User: The target is the lipase/acylhydrolase with a GDSL-like motif from Desulfosporinus sp. BG.

Target sequence: MRSILSLNDLAKEDQFKVRLDSYLGNLKQTMKVLRSTNPNSIVIFLGLYNPYEKASNVEDIRLLNEWNYNTQQVVEEDGKGIFIPTYDLLKFNLGQYIAKDGLHPNSAGYQALANRVSKSVETIITNS

Starting minibinder: MKIYSIKIKEIIIFFPFFDGDPEAFEEAIKQLAKILHNYFDDKEADEFEERLEELLKEIKKENQ

Folding the sequences together gives this model.
């Protein structure tokens, strides 16, 4: 399945909303099952980064922000869910972090994402 | 987009994977594992490494 970041026909907002609703429904069910089997677990959910140059991709950025906002709400409603925003992580250095396809992270981009996750986990471990 | 998860102790980490460069993703996940390994005892670290290997196999298999 193509990612939300590859929805080039985003003028078809109805398709986006159908995909978002299905994704959020599946996420809610996943969180319920996870919480019932792991009552004390801390759930860390890594958000979607922004691969788009702002001037050329206003609509894609708007839909990405809507996706991240709704994902965050579902994760945080759990009570022990932590959403890690990555929207800003790569956007000022896209050439350094984004692969030739203009969408996926390259090795350095994936390493930046992993570093943010590990800093969040370190904080949880040392402060819990 | 597929979402993968890994659990270690009382922490469950969800991260999306985009169909892209699995080798670059594998390198990043191994870096994460090295950092996290330092916070767990030997048994926990062994269990984490086993789950990580299974996760990476799953990612490579599903993203051909």
């Amino acid at each position: 399945m193509r990612s939300i970041l590859s929805l080039n026909d985003l003028a078809k907002e109805d398709q986006f909303k159908v995909r978002l609703d299905s994704y959020l429904g599946n996420l809610k069910q996943t969180m319920k099952v996870l919480r019932s089997t792991n009552p004390n677990s801390i759930v860390i959910f890594l958000g979607l980064y922004n691969p788009y140059e702002k001037a050329s991709n206003v609509e894609d950025i708007r839909l990405l922000n809507e996706w991240n906002y709704n994902t965050q709400q579902v994760v945080e409603e759990d009570g022990k869910g932590i959403f890690i925003p990555t929207y800003d992580l790569l956007k000022f250095n896209l050439g350094q972090y984004i692969a030739k396809d203009g969408l996926h992270p390259n090795s350095a981009g994936y390493q930046a994402l992993a570093n943010r996750v590990s800093k969040s986990v370190e904080t949880i471990i040392t402060n819990s | 987009m597929k979402i993968y998860s890994i659990k270690i102790k009382e922490i469950i980490i969800f991260f999306p994977f985009f169909d892209g460069d699995p080798e670059a993703f594998e390198e990043a996940i191994k870096q994460l594992a090295k950092i996290l390994h330092n916070y767990f005892d030997d048994k926990e670290a062994d269990e984490f490494e086993e789950r990580l290997e299974e996760l990476l196999k799953e990612i490579k298999k599903e993203n051909q």

Reply: All structures and binding changes here are computed predictions, with no measurement to confirm them.

User: The first round mutates the binder from F to L at position 14. What happens?

Reply: Predicted affinity increases, and this becomes the parent. In the binder's second strand, leucine keeps the ring's contacts with target T30, L34, V43 and F45, though a backbone hydrogen bond to L46 drops out. The smaller side chain may fit this mostly hydrophobic patch more comfortably.

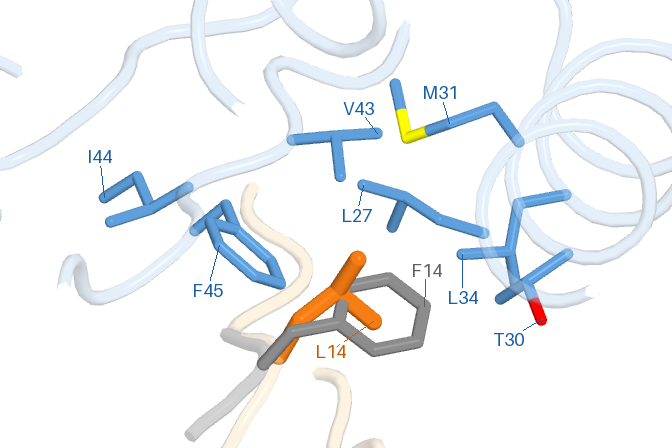
F to L at position 14 near target L34, V43 and F45, with the old side chain gray, the new orange and target residues blue. These views use one predicted model apiece and draw its polar contacts as dashes; a bond that most other predictions lack is treated as absent in the text.

User: And I to V at position 13?

Reply: It is inferior by the score, so I13 stays. This strand residue grazes target I44, V117 and V121. Valine settles against V117 alone, perhaps too short to span the patch.

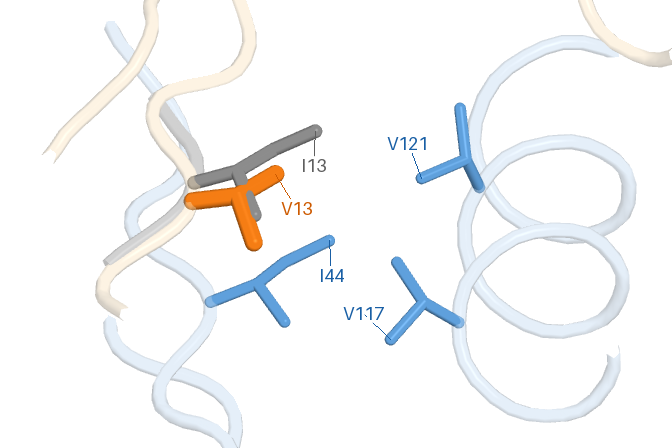
I to V at position 13, with target I44, V117 and V121.

User: What about F to E at position 17?

Reply: The variant is expected to be a weaker binder. The loop phenylalanine brushes target Y110, while glutamate only skims target M1. Even light aromatic contact may be useful here.

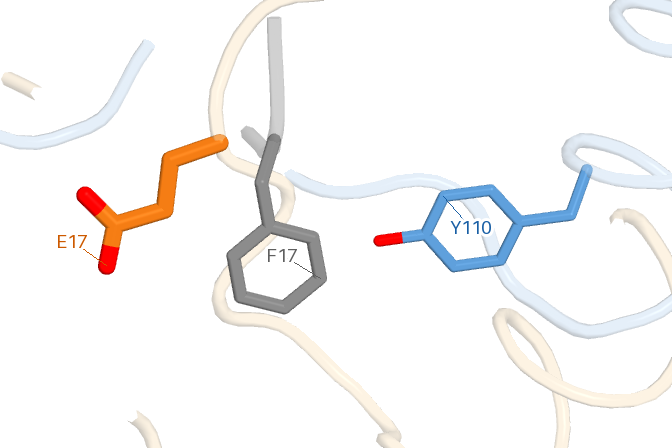
F to E at position 17, with target Y110.

User: Next come F to Y at position 18, G to Y at position 20 and Q to E at position 31.

Reply: Predicted affinity decreases. In the parent, F18 rests against target L48, G20 lies near H104 and Y110, and Q31 meets Q111. The variant cannot be placed reliably, so the cause is unclear.

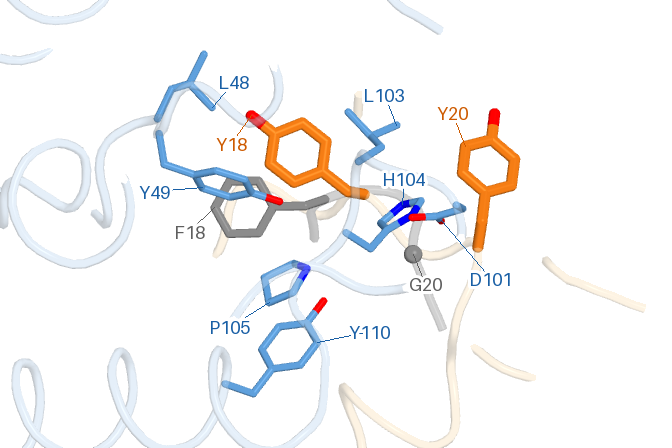
F to Y at position 18 and G to Y at position 20, with target L48, H104 and Y110.

User: How about E to A at position 27, A to D at position 28 and L to F at position 32?

Reply: This helix variant is inferior by the score. Position 27 loses its faint contact with target Q111, D28 stays against Y110, and position 32 trades V117 and S118 for L113 and A114. The binder shifts, losing contacts with target V121 and I125. Bulk at 32 or charge at 28 could be responsible.

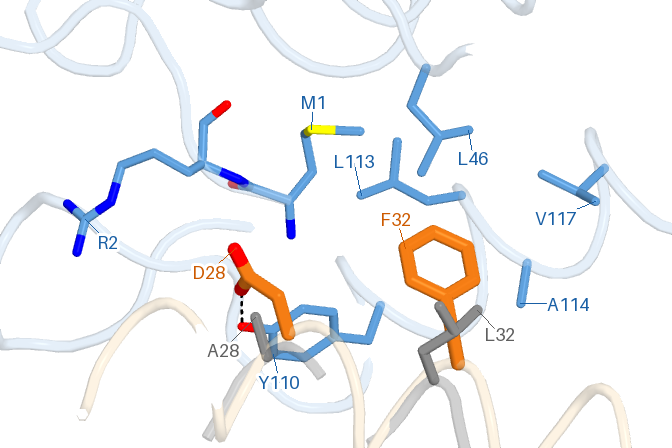
L to F at position 32 and A to D at position 28, with target Y110, L113 and A114, the old binder overlaid on the new pose.

User: What about I to L at position 6, I to S at position 35 and F to I at position 40?

Reply: Predicted affinity increases greatly, and all three mutations enter the parent. In the helix, S35 hydrogen-bonds to target S118, where isoleucine merely rested. Position 6 has no lasting target contact either way, and position 40 lets go of I125. Binder I13 regains target I44, and L14 recovers its backbone bond to L46. Pairing two serines is chemically plausible, but no mutation can be credited alone.

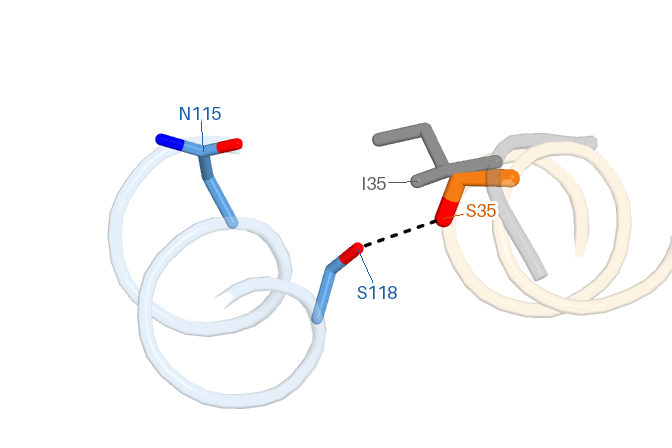
I to S at position 35, with target N115 and S118.

User: And Q to D at position 31?

Reply: It is expected to be a weaker binder, although this helix residue keeps its contact with target Q111 and adds a hydrogen bond to it. The contacts do not explain the decline.

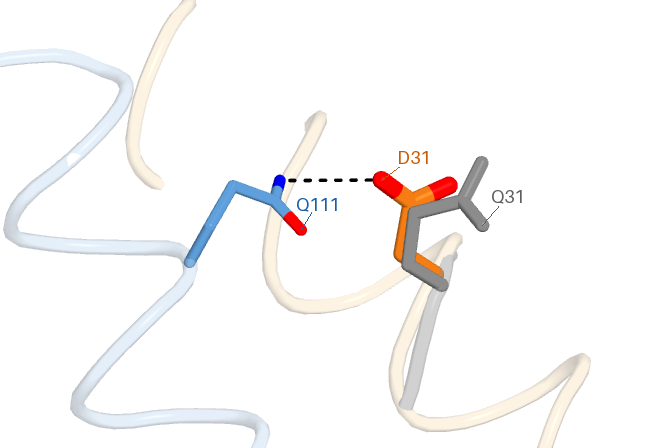
Q to D at position 31, with target Q111.

User: What does A to G at position 24 do?

Reply: Predicted affinity decreases sharply. Alanine nestles against target S107 and Y110, whereas glycine hardly reaches Y110. Removing the methyl probably leaves a gap and may loosen the binder's helix.

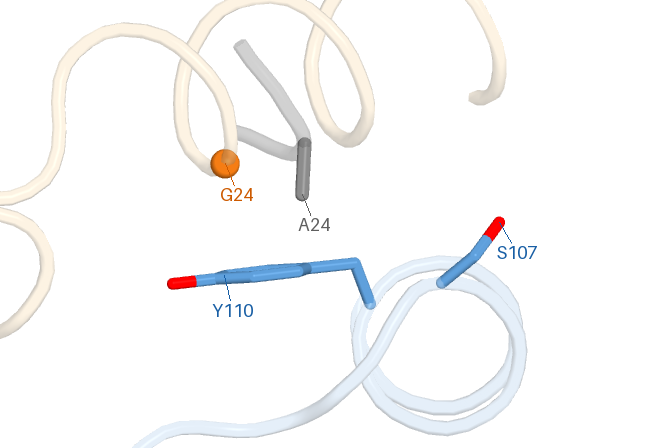
A to G at position 24, with target S107 and Y110.

User: And G to K at position 20?

Reply: That is far inferior by the score. The loop glycine's backbone hydrogen-bonds to target Y110. Lysine loses this bond and leans on H104, while binder F18 leaves target L48. The loop may need glycine's small size or flexibility, consistent with the earlier tyrosine variant.

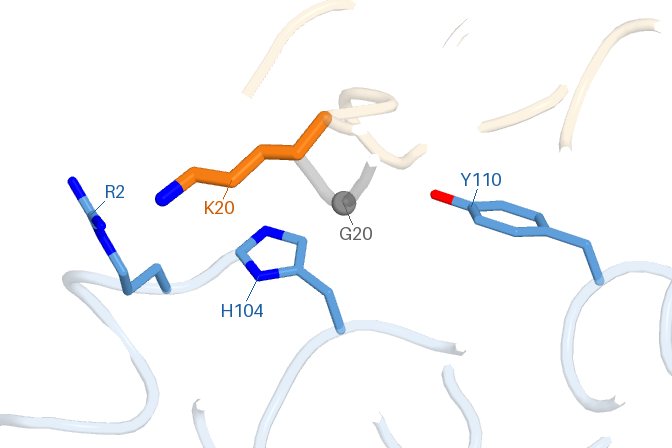
G to K at position 20, with target R2, H104 and Y110.

User: What about I to R at position 13?

Reply: A much weaker binder is expected. Isoleucine now sits among target I44, V117 and V121, and with arginine no dependable pose emerges. A long, charged side chain probably suits this greasy patch poorly.

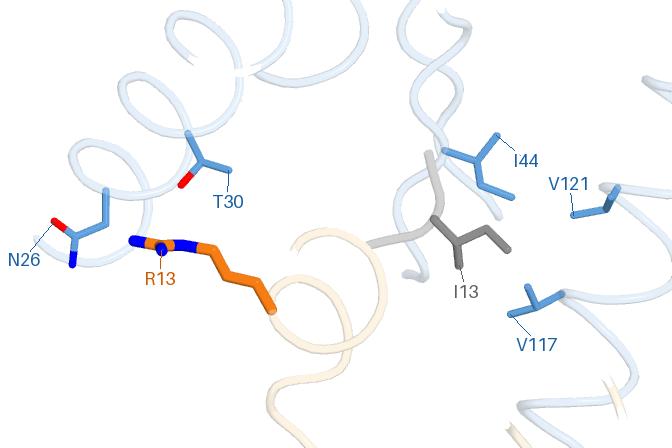
I to R at position 13, overlaid on the parent's pose, with target I44, V117 and V121.

User: Next are F to Q at position 17, A to I at position 33 and Y to L at position 39.

Reply: Predicted affinity decreases steeply. F17 now has both packing and a backbone hydrogen bond with target Y110, and glutamine loses both. Position 33 stays off the interface, while L39 keeps target E122 and I125 and adds T126. Binder I13 and P16 also lose contacts with the target's strand. Position 17 is a suspect, given the glutamate result, but is not isolated.

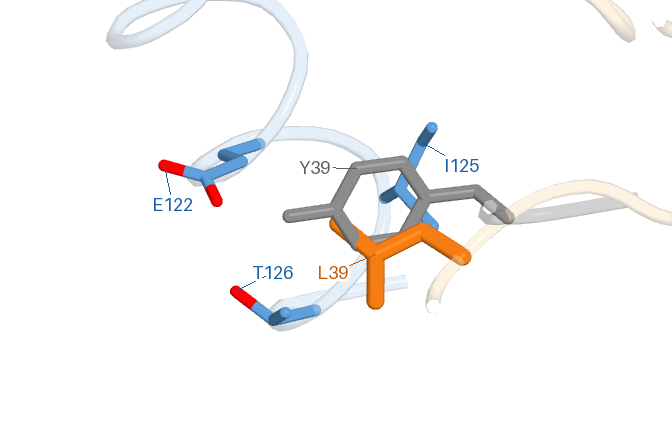
Y to L at position 39, with target E122, I125 and T126.

User: How about D to Q at position 19, A to R at position 24 and L to I at position 32?

Reply: The combination is far inferior by the score. Q19 forms a backbone hydrogen bond to target H104, which aspartate only brushed. R24 adds N106 to alanine's contacts, and I32 swaps S118 for A114. However, binder I11 loses target I124, and I13 loses I44 and V117. The new contacts may come at the expense of the strand's packing.

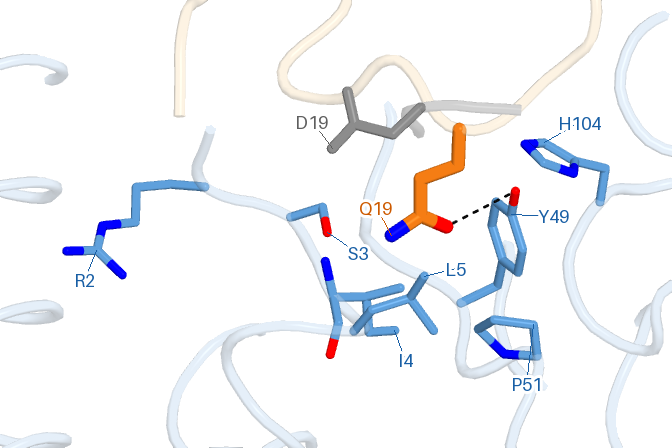
D to Q at position 19, with target R2, S3 and H104.

User: And I to K at position 11, I to V at position 13 and S to F at position 35?

Reply: It is expected to be a far weaker binder, and its placement is uncertain. In the parent, I11 lies against target I44, I124 and I125, I13 covers the adjoining patch, and S35 bonds to S118. Burying a charge, shortening I13 and removing the hydroxyl could each contribute.

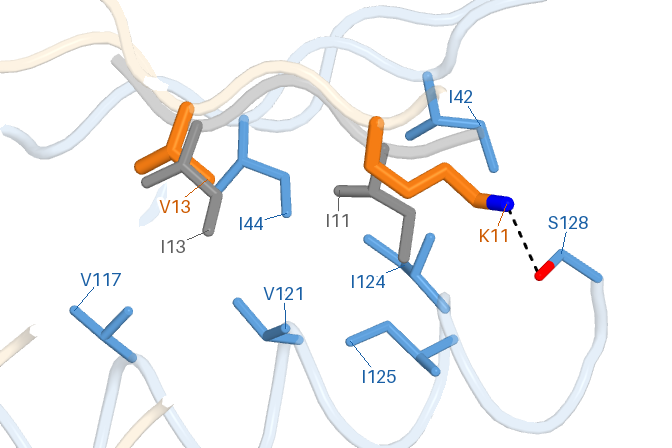
I to K at position 11 and I to V at position 13, with target I44, V121, I124 and I125.

User: What about I to R at position 3, K to M at position 7 and D to E at position 21?

Reply: Predicted affinity decreases greatly, and the binder repositions. In its first strand, position 3 leaves target Y23 and only grazes S128, while methionine cannot make lysine's hydrogen bond to N38. Position 21 loses a faint contact with Y110. The first strand may help hold the pose, though these effects cannot be separated.

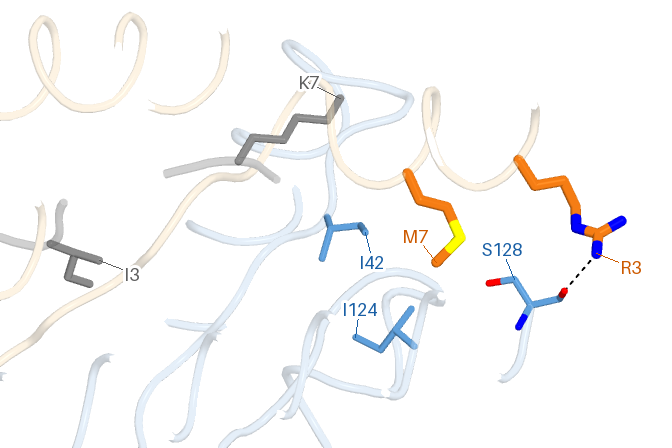
I to R at position 3 and K to M at position 7, with target I42, I124 and S128, the old binder overlaid on the new pose.

User: And F to I at position 17?

Reply: This is inferior by the score. Isoleucine meets target L48 but gives up the packing and backbone bond with Y110. Since glutamate and glutamine also leave Y110, the aromatic ring seems to matter beyond simple hydrophobicity.

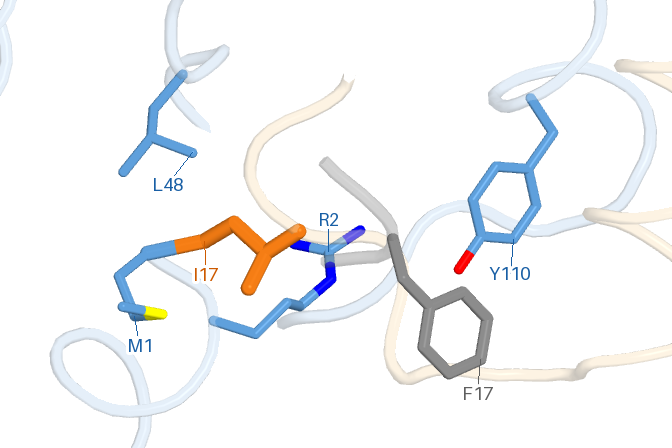
F to I at position 17, with target L48 and Y110.

User: How about I to T at position 3, E to H at position 27 and L to T at position 36?

Reply: A much weaker binder is expected. T3 keeps only a trace of isoleucine's contact with target Y23. H27, like glutamate, scarcely engages the target, and T36 still meets V121. Smaller, more polar threonines may cover these hydrophobic residues less well, but neither is isolated.

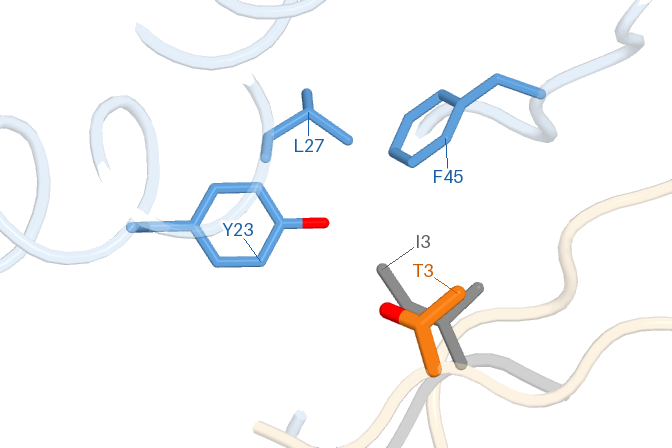
I to T at position 3, with target Y23, L27 and F45.

User: Which design is best overall, and what does this target want?

Reply: The best is the parent from round six, far superior to the start by the score, with a confidently modelled interface. It carries F to L at position 14, I to L at position 6, I to S at position 35 and F to I at position 40.

Final sequence: MKIYSLKIKEIIILFPFFDGDPEAFEEAIKQLAKSLHNYIDDKEADEFEERLEELLKEIKKENQ

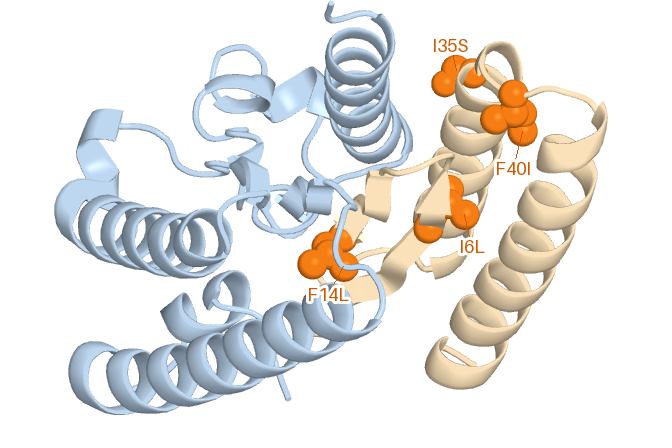
The final complex, with the target pale blue, the binder pale orange and side chains changed from the start as orange spheres.

The predictions favor a binder strand whose backbone pairs with target I42, I44 and L46. It carries branched hydrophobic side chains: I11 and I13 toward target I44 and the helix spanning V117 to I125, and I12 and L14 toward L34 and V43. Around target Y110, they favor aromatic F17, flexible G20 and small A24.

The best design also places F18 at target L48, I3 at Y23, K7 at N38, neutral Q31 at Q111, L32 and L36 at V117 and V121, and polar S35 at S118. Except for Q31, evidence for these comes from combined mutations.

The predictions argue against charging or shortening the strand's isoleucines, removing the ring at 17, enlarging G20 or trimming A24. An added hydrogen bond alone is no assurance of higher predicted affinity.